Point mutations in a minibinder against a HIT domain-containing protein

The target is a HIT domain-containing protein from Bacillales.

Target sequence: MTVNHKLEGMECMGCALAKKDLSVHVVYEDEFVCCILDHDPFNEGHTLILPKQHFRYVDEFDSETAIAVMKASQLLSKALKNIFNPNGITVCQNGGTIDELSHYHMHIVPRYENQSFASFYTEEPWDNEDLKEKLPRTRNELAKVISELF

Starting binder sequence: MLTPKEEIAEIAARNENARRALEEYRRYVERKGIPPVSDEEAAQILALVARFVERNGGRPSRIIVSYGRYLLEAAARQ

Computed backbone of the complex, before any changes:
């Protein structure tokens, strides 16, 4: 199978990420969700929780997906606090015409008092090369800590 | 029939996310001193970006731009 054949079958980028049909840095996965590092992180550890089914809005979830998303957010929040000792954690989802992906994804983001609150909310890439280069190491550390919380 | 180079230019002209991804990628390869991917491969990746943008309602998207750049950079490192 050629790269072109695989790429032709992709209908939604969010679905492709959640199914790992695209190259991703997975930190946690269960039957209903796939949690990956954002490829353009705002801060180290910036993670996306993606349901494996194609949902756009939180009100579309079945109960099992809703539980899995919240469970993942709890695990990620604990792991990020443990590793990075942030001043806070942003937990958010944007839907509708402001959605970046047209597939539900919850952001879990370590936050620090020395950064502007509003700087997270932009349509432009943050493009932090150091954080992008660290993604494999960040993934390994997060995945290890999360696995220890079971 | 467009050559791969002409196809790249056409996609970038009609799709802001693809244009942004290409520009960021070109800066990356220049800064790292590595050869860029072939025009054929770049055209394929940008066509994928354009399809994702269309499915996202044609709107600017940081995630799509950054992932398009990521794919180009990963291919160039091969």
């Amino acid at each position: 199978m050629t790269v072109n054949h695989k790429l032709e079958g992709m209908e939604c980028m969010g679905c492709a990420l959640a199914k790992k049909d695209l190259s991703v840095h997975v930190v946690y996965e269960d039957e209903f969700v796939c949690c990956i590092l954002d490829h353009d992180p705002f801060n180290e550890g910036h993670t996306l929780i993606l349901p494996k089914q194609h949902f756009r809005y939180v009100d579309e979830f079945d109960s099992e997906t809703a539980i899995a998303v919240m469970k993942a957010s709890q695990l990620l929040s604990k792991a990020l606090k443990n590793i990075f000792n942030p001043n806070g954690i942003t937990v958010c989802q944007n839907g509708g015409t402001i959605d970046e992906l047209s597939h539900y994804h919850m952001h879990i983001v370590p936050r620090y008092e020395n950064q502007s609150f509003a700087s997270f909310y932009t349509e432009e890439p943050w493009d932090n090369e150091d954080l992008k280069e660290k993604l494999p190491r960040t993934r390994n550390e997060l995945a290890k800590v999360i696995s220890e919380l079971f | 029939m467009l050559t791969p180079k002409e196809e790249i230019a056409e996609i970038a002209a009609r799709n802001e996310n693809a244009r942004r991804a290409l520009e960021e990628y070109r800066r990356y390869v220049e800064r790292k001193g590595i050869p860029p991917v072939s025009d054929e491969e770049a055209a394929q990746i940008l066509a994928l970006v354009a399809r994702f943008v269309e499915r996202n309602g044609g709107r600017p998207s940081r995630i799509i731009v950054s992932y398009g750049r990521y794919l180009l950079e990963a291919a160039a490192r091969q």

All structures and binding outcomes here are computer predictions, reflecting how a model rates the interface, rather than measurements.

The first variant changes binder alanine 74 to glutamate in helix 4. The starting design cannot be placed reliably on the target, so the contacts of Ala74 are unknown. Predicted affinity increases, and the variant becomes the template, the design on which further mutations are made. Glu74 only grazes target Ser23, too little to explain the gain.

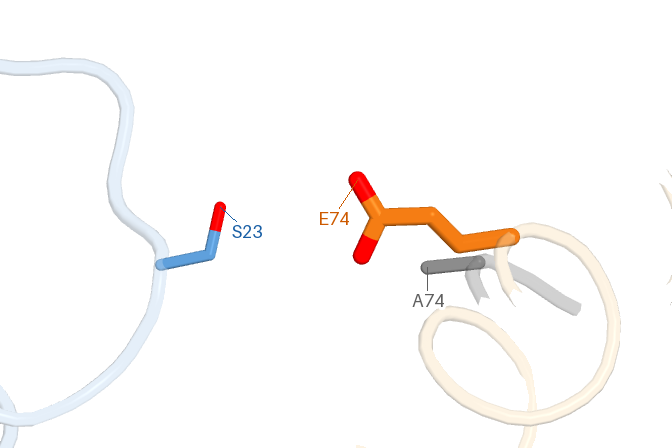
Alanine 74 to glutamate beside target Ser23, with the old side chain gray, the new one orange and the target blue. The close-ups each come from a single predicted structure, whose polar contacts are dashed; only those that persist from model to model count as bonds in the text.

In helix 3, phenylalanine 52 to isoleucine replaces a ring that rests on target Met10, Cys12, Met13 and Leu22. By the model, this variant is less likely to bind, and Phe52 stays. No dependable pose emerges, perhaps because isoleucine covers less of this hydrophobic patch.

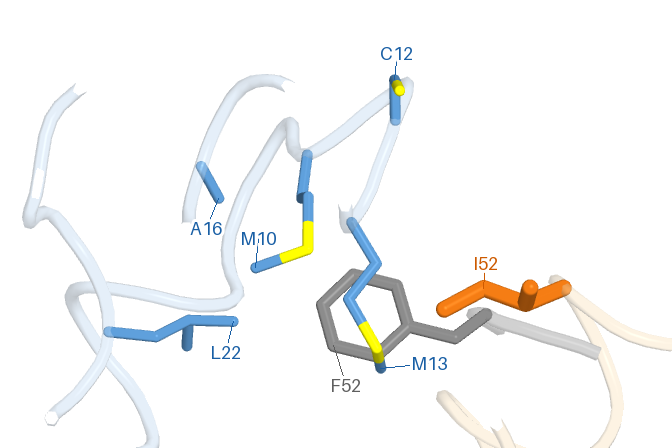
Phenylalanine 52 to isoleucine, with target Met10, Cys12, Met13, Ala16 and Leu22.

Glutamate 73 to phenylalanine alters a helix 4 residue that forms a salt bridge with target Lys132. Predicted affinity decreases, so the template is retained. The binder's placement becomes uncertain, and loss of the charge pair is a plausible cause.

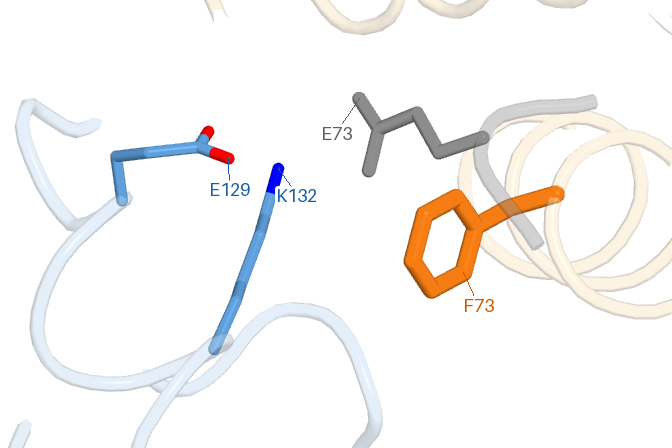
Glutamate 73 to phenylalanine, with target Glu129 and Lys132.

Tyrosine 67 to lysine, also in helix 4, replaces a residue that contacts target Met13, Leu17, Leu22 and His39 and hydrogen bonds to the Ser23 backbone. Predicted affinity is about the same, and the mutation is not adopted. Lys67 lies against target Met13 and Leu101 in a shifted pose. Binder Phe52 leaves target Leu22, while binder Arg62 gains hydrogen bonds to target Thr122 and Glu123, so losses and gains may cancel.

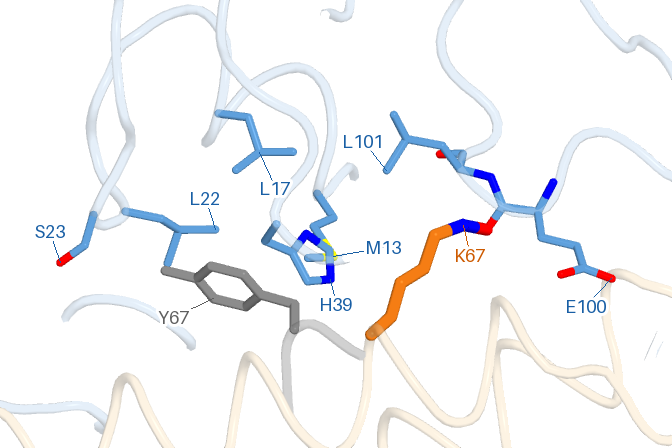
Tyrosine 67 to lysine, with target Met13, Leu17, Leu22, Ser23, His39 and Leu101.

Tyrosine 67 to alanine trims the same ring, with its packing and hydrogen bond, to a methyl group. The model finds this variant about as likely to bind as the template, which stands. Ala67 touches only target Met13, while binder Arg27 and Arg31 gain salt bridges to target Asp127 and Glu133. The tyrosine's extensive contacts apparently bring little net benefit.

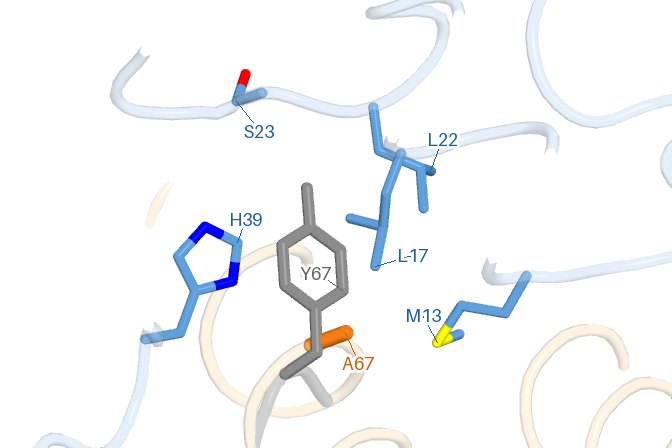
Tyrosine 67 to alanine, with target Met13, Leu17, Leu22, Ser23 and His39.

Serine 66 to tyrosine enlarges the neighboring helix 4 residue, which sits against target Asp40. Predicted affinity falls, and serine is kept. The model cannot settle on a bound arrangement, which suggests there is too little room for a ring here.

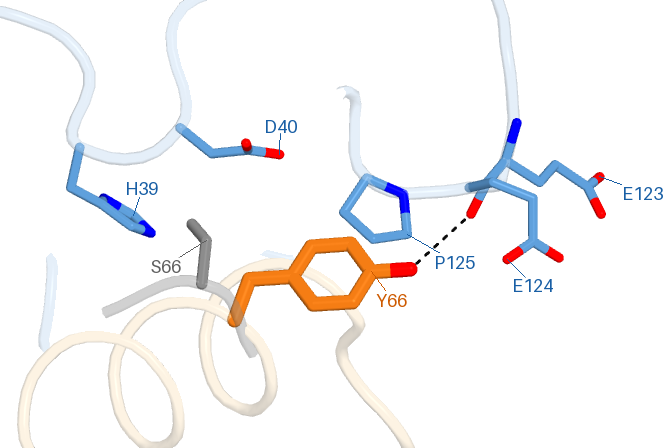
Serine 66 to tyrosine, with target His39, Asp40, Glu123, Glu124 and Pro125.

Isoleucine 64 to alanine shortens a helix 4 side chain in contact with target Met13 and Leu101. Binding becomes less likely in the model, leaving the template unchanged. No reliable pose is found, probably because alanine cannot span these hydrophobic residues.

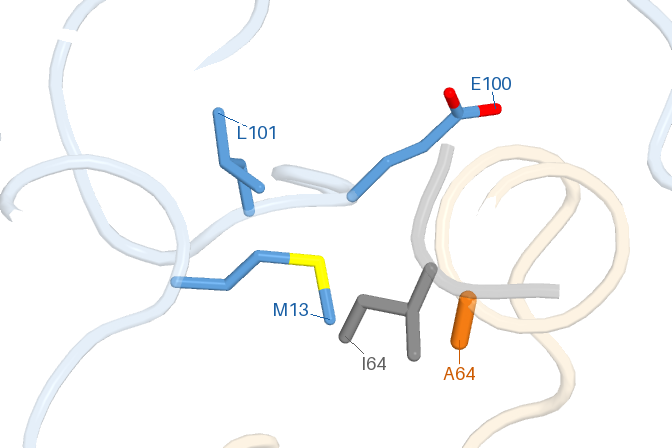
Isoleucine 64 to alanine, with target Met13, Glu100 and Leu101.

Tyrosine 67 to valine again replaces the ring that meets target Met13, Leu17, Leu22, Ser23 and His39. Predicted affinity rises, and this variant becomes the template. Val67 retains contact with target Met13 and His39 only. A compact, branched side chain may fit here more comfortably than tyrosine or lysine while filling more space than alanine.

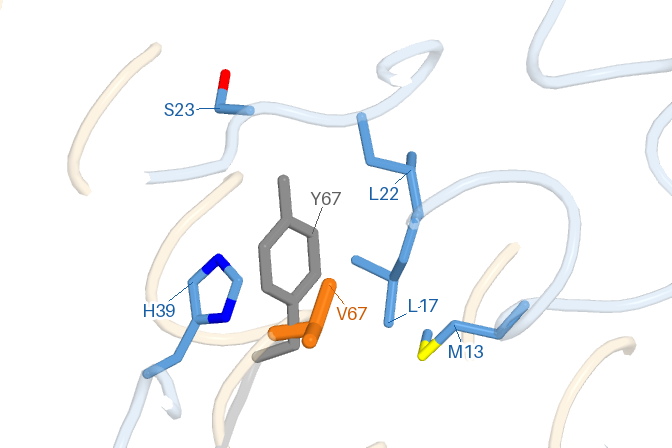
Tyrosine 67 to valine, with target Met13, Leu17, Leu22, Ser23 and His39.

Glutamate 24 to arginine reverses the charge of a helix 2 residue that has no lasting contact with the target. The variant is less likely to bind, by the model, and is set aside. Arg24 forms a salt bridge with target Glu124, and binder Arg51 and Arg55 gain hydrogen bonds to the target backbone. However, binder Arg59 now lies near target Arg56, and repulsion between them may outweigh those additions.

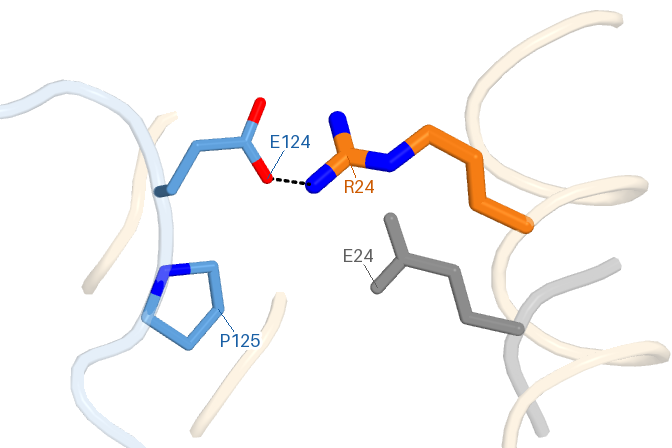
Glutamate 24 to arginine near target Glu124 and Pro125, with the old binder overlaid on the new pose.

Leucine 48 to tryptophan changes a helix 3 residue that leans on target Leu7. Predicted affinity drops sharply, and Leu48 remains. The complex is no longer well defined, possibly because the bulky indole keeps helix 3 from seating against the target.

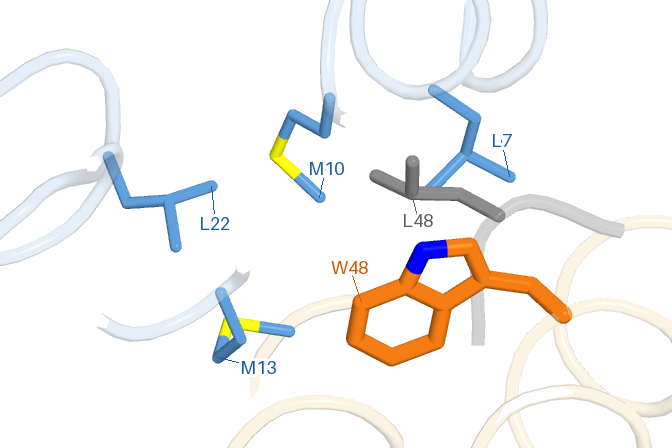
Leucine 48 to tryptophan, with target Leu7, Met10, Met13 and Leu22.

Leucine 71 to asparagine puts an amide at a helix 4 position that only brushes target Leu22 and Ser23. There is little change in predicted affinity, so the template keeps leucine. Asn71 packs against both residues and hydrogen bonds to the side chain and backbone of Ser23. Binder Glu74 meanwhile loses its hydrogen bond to that serine, so the new bonds may largely substitute for an existing one.

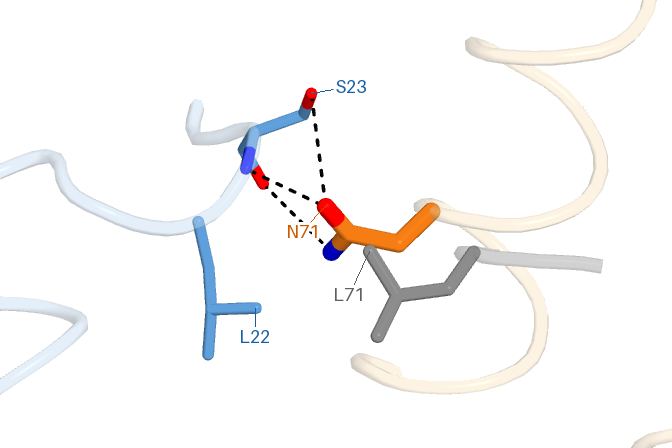
Leucine 71 to asparagine, with target Leu22 and Ser23.

Isoleucine 63 to asparagine puts the same amide at a helix 4 position nestled against target Glu100, Leu101 and His105. By the model, the variant is far less likely to bind, and it is not carried forward. It has no trustworthy pose. Burying a polar group in place of a hydrocarbon probably costs both packing and favorable contact with water.

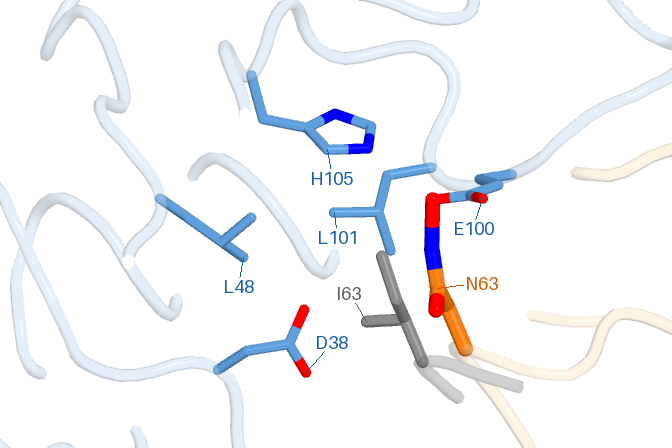
Isoleucine 63 to asparagine, with target Asp38, Leu48, Glu100, Leu101 and His105.

Phenylalanine 52 to isoleucine is repeated on the Val67 template, where the ring contacts target Met10, Glu11, Cys12 and Met13. Predicted affinity again decreases, and phenylalanine is retained. Ile52 reaches only Met13, and binder Ser61 and Arg62 lose their polar interactions with target Glu100. This supports the idea that the patch needs a broad side chain, which may also steady nearby contacts.

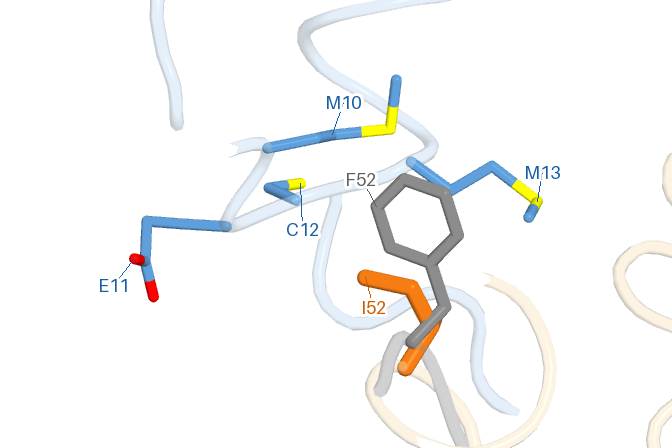
Phenylalanine 52 to isoleucine, with target Met10, Glu11, Cys12 and Met13.

Valine 53 to serine changes the adjacent helix 3 residue, which makes no consistent contact with the target. Predicted affinity increases greatly, making this variant the template. Ser53 does not engage the target either, so the effect appears indirect. Binder Phe52 gains contact with target Ala16, binder Arg55 trades target Glu11 for Cys12, and binder Arg59 gains a hydrogen bond to target Ser102, although binder Arg62 loses some packing. The smaller residue may let helix 3 and the following loop settle more favorably.

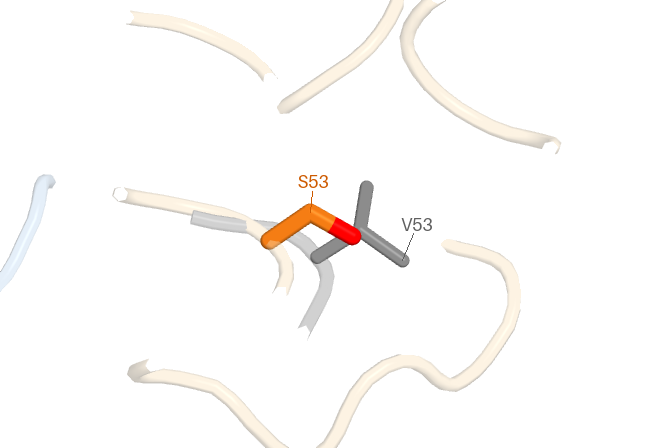
Valine 53 to serine, with no target residue near enough to be drawn.

Valine 67 to methionine lengthens a side chain that now touches target Met13, Leu17 and His39. The result is a large decrease in predicted affinity, and Val67 stays. Met67 keeps Met13 and His39 and exchanges target Leu17 for Leu22, a change too small to explain the loss. A flexible chain may fit less well than valine, though length alone is an incomplete answer, since lysine and alanine fare alike on the earlier template.

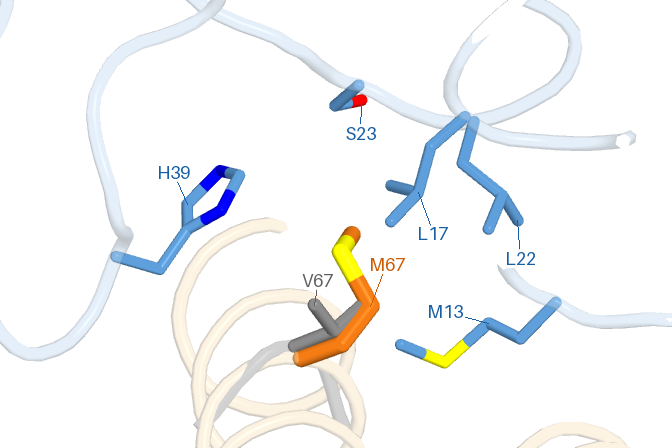
Valine 67 to methionine, with target Met13, Leu17, Leu22, Ser23 and His39.

Isoleucine 64 to threonine introduces a hydroxyl where the binder meets target Met13 and Leu101. The model makes this variant much less likely to bind, so isoleucine is kept. Thr64 holds Met13 but loses Leu101, and binder Phe52 loses target Leu22. Together with the alanine result, this suggests that the position needs enough nonpolar bulk to bridge Met13 and Leu101.

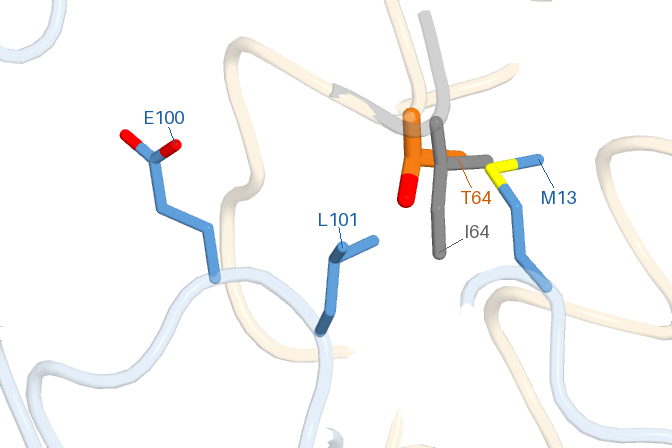
Isoleucine 64 to threonine, with target Met13, Glu100 and Leu101.

Arginine 59 to tyrosine lies in the loop between helices 3 and 4, where the arginine contacts target Thr97 and hydrogen bonds to Ser102 and the Asp99 backbone. Predicted affinity declines, and the template is unchanged. Tyr59 still touches Thr97 but makes neither bond, which probably accounts for the decline.

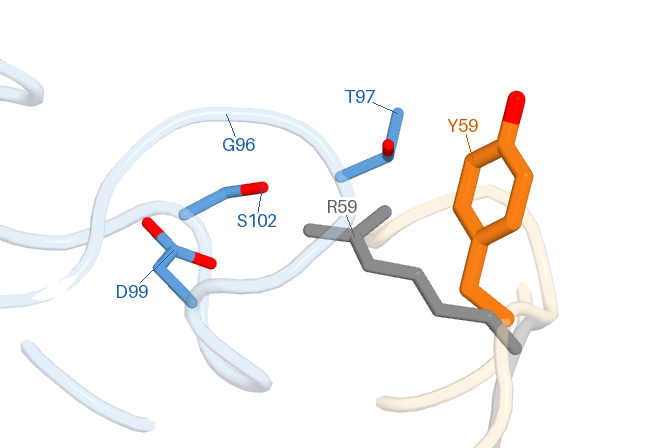
Arginine 59 to tyrosine, with target Gly96, Thr97, Asp99 and Ser102.

The best design overall combines alanine 74 to glutamate, tyrosine 67 to valine and valine 53 to serine. Its interface is predicted with confidence, and by the model it is far more likely to bind than the starting design.

Final binder sequence: MLTPKEEIAEIAARNENARRALEEYRRYVERKGIPPVSDEEAAQILALVARFSERNGGRPSRIIVSVGRYLLEEAARQ

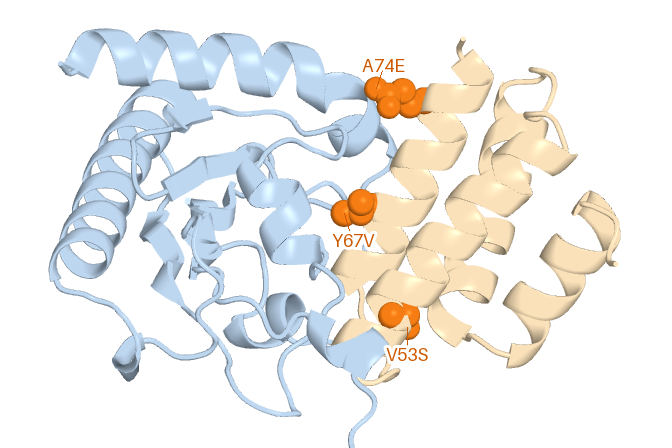
The final complex, with the target pale blue, the binder pale orange and the side chains that differ from the start as orange spheres.

The predictions favor a hydrophobic center built around target Met13 and Leu101. It calls for an aromatic ring at binder position 52, isoleucine-sized nonpolar side chains at 63 and 64, and a compact valine at 67. Beside this center, leucine is preferred to tryptophan at 48 and serine to tyrosine at 66. Serine is strongly favored over valine at 53, despite making no direct contact.

Around the center, the predictions favor complementary polar groups: binder Arg59 bonding to target Asp99 and Ser102, binder Glu74 at target Ser23, and glutamate at binder position 73, near target Lys132. In the final model, binder Arg62 also pairs with target Asp38, Asp40 and Glu100, binder Asn56 bonds to target Glu100 and Ser102, and binder Tyr70 bonds to target His25, although no variant tests these positions. The changes to avoid, by the model, are shrinking Phe52 or Ile64, placing polar groups at 63 or 64, methionine at 67, arginine at 24, and aromatic rings at 48, 59, 66 or 73.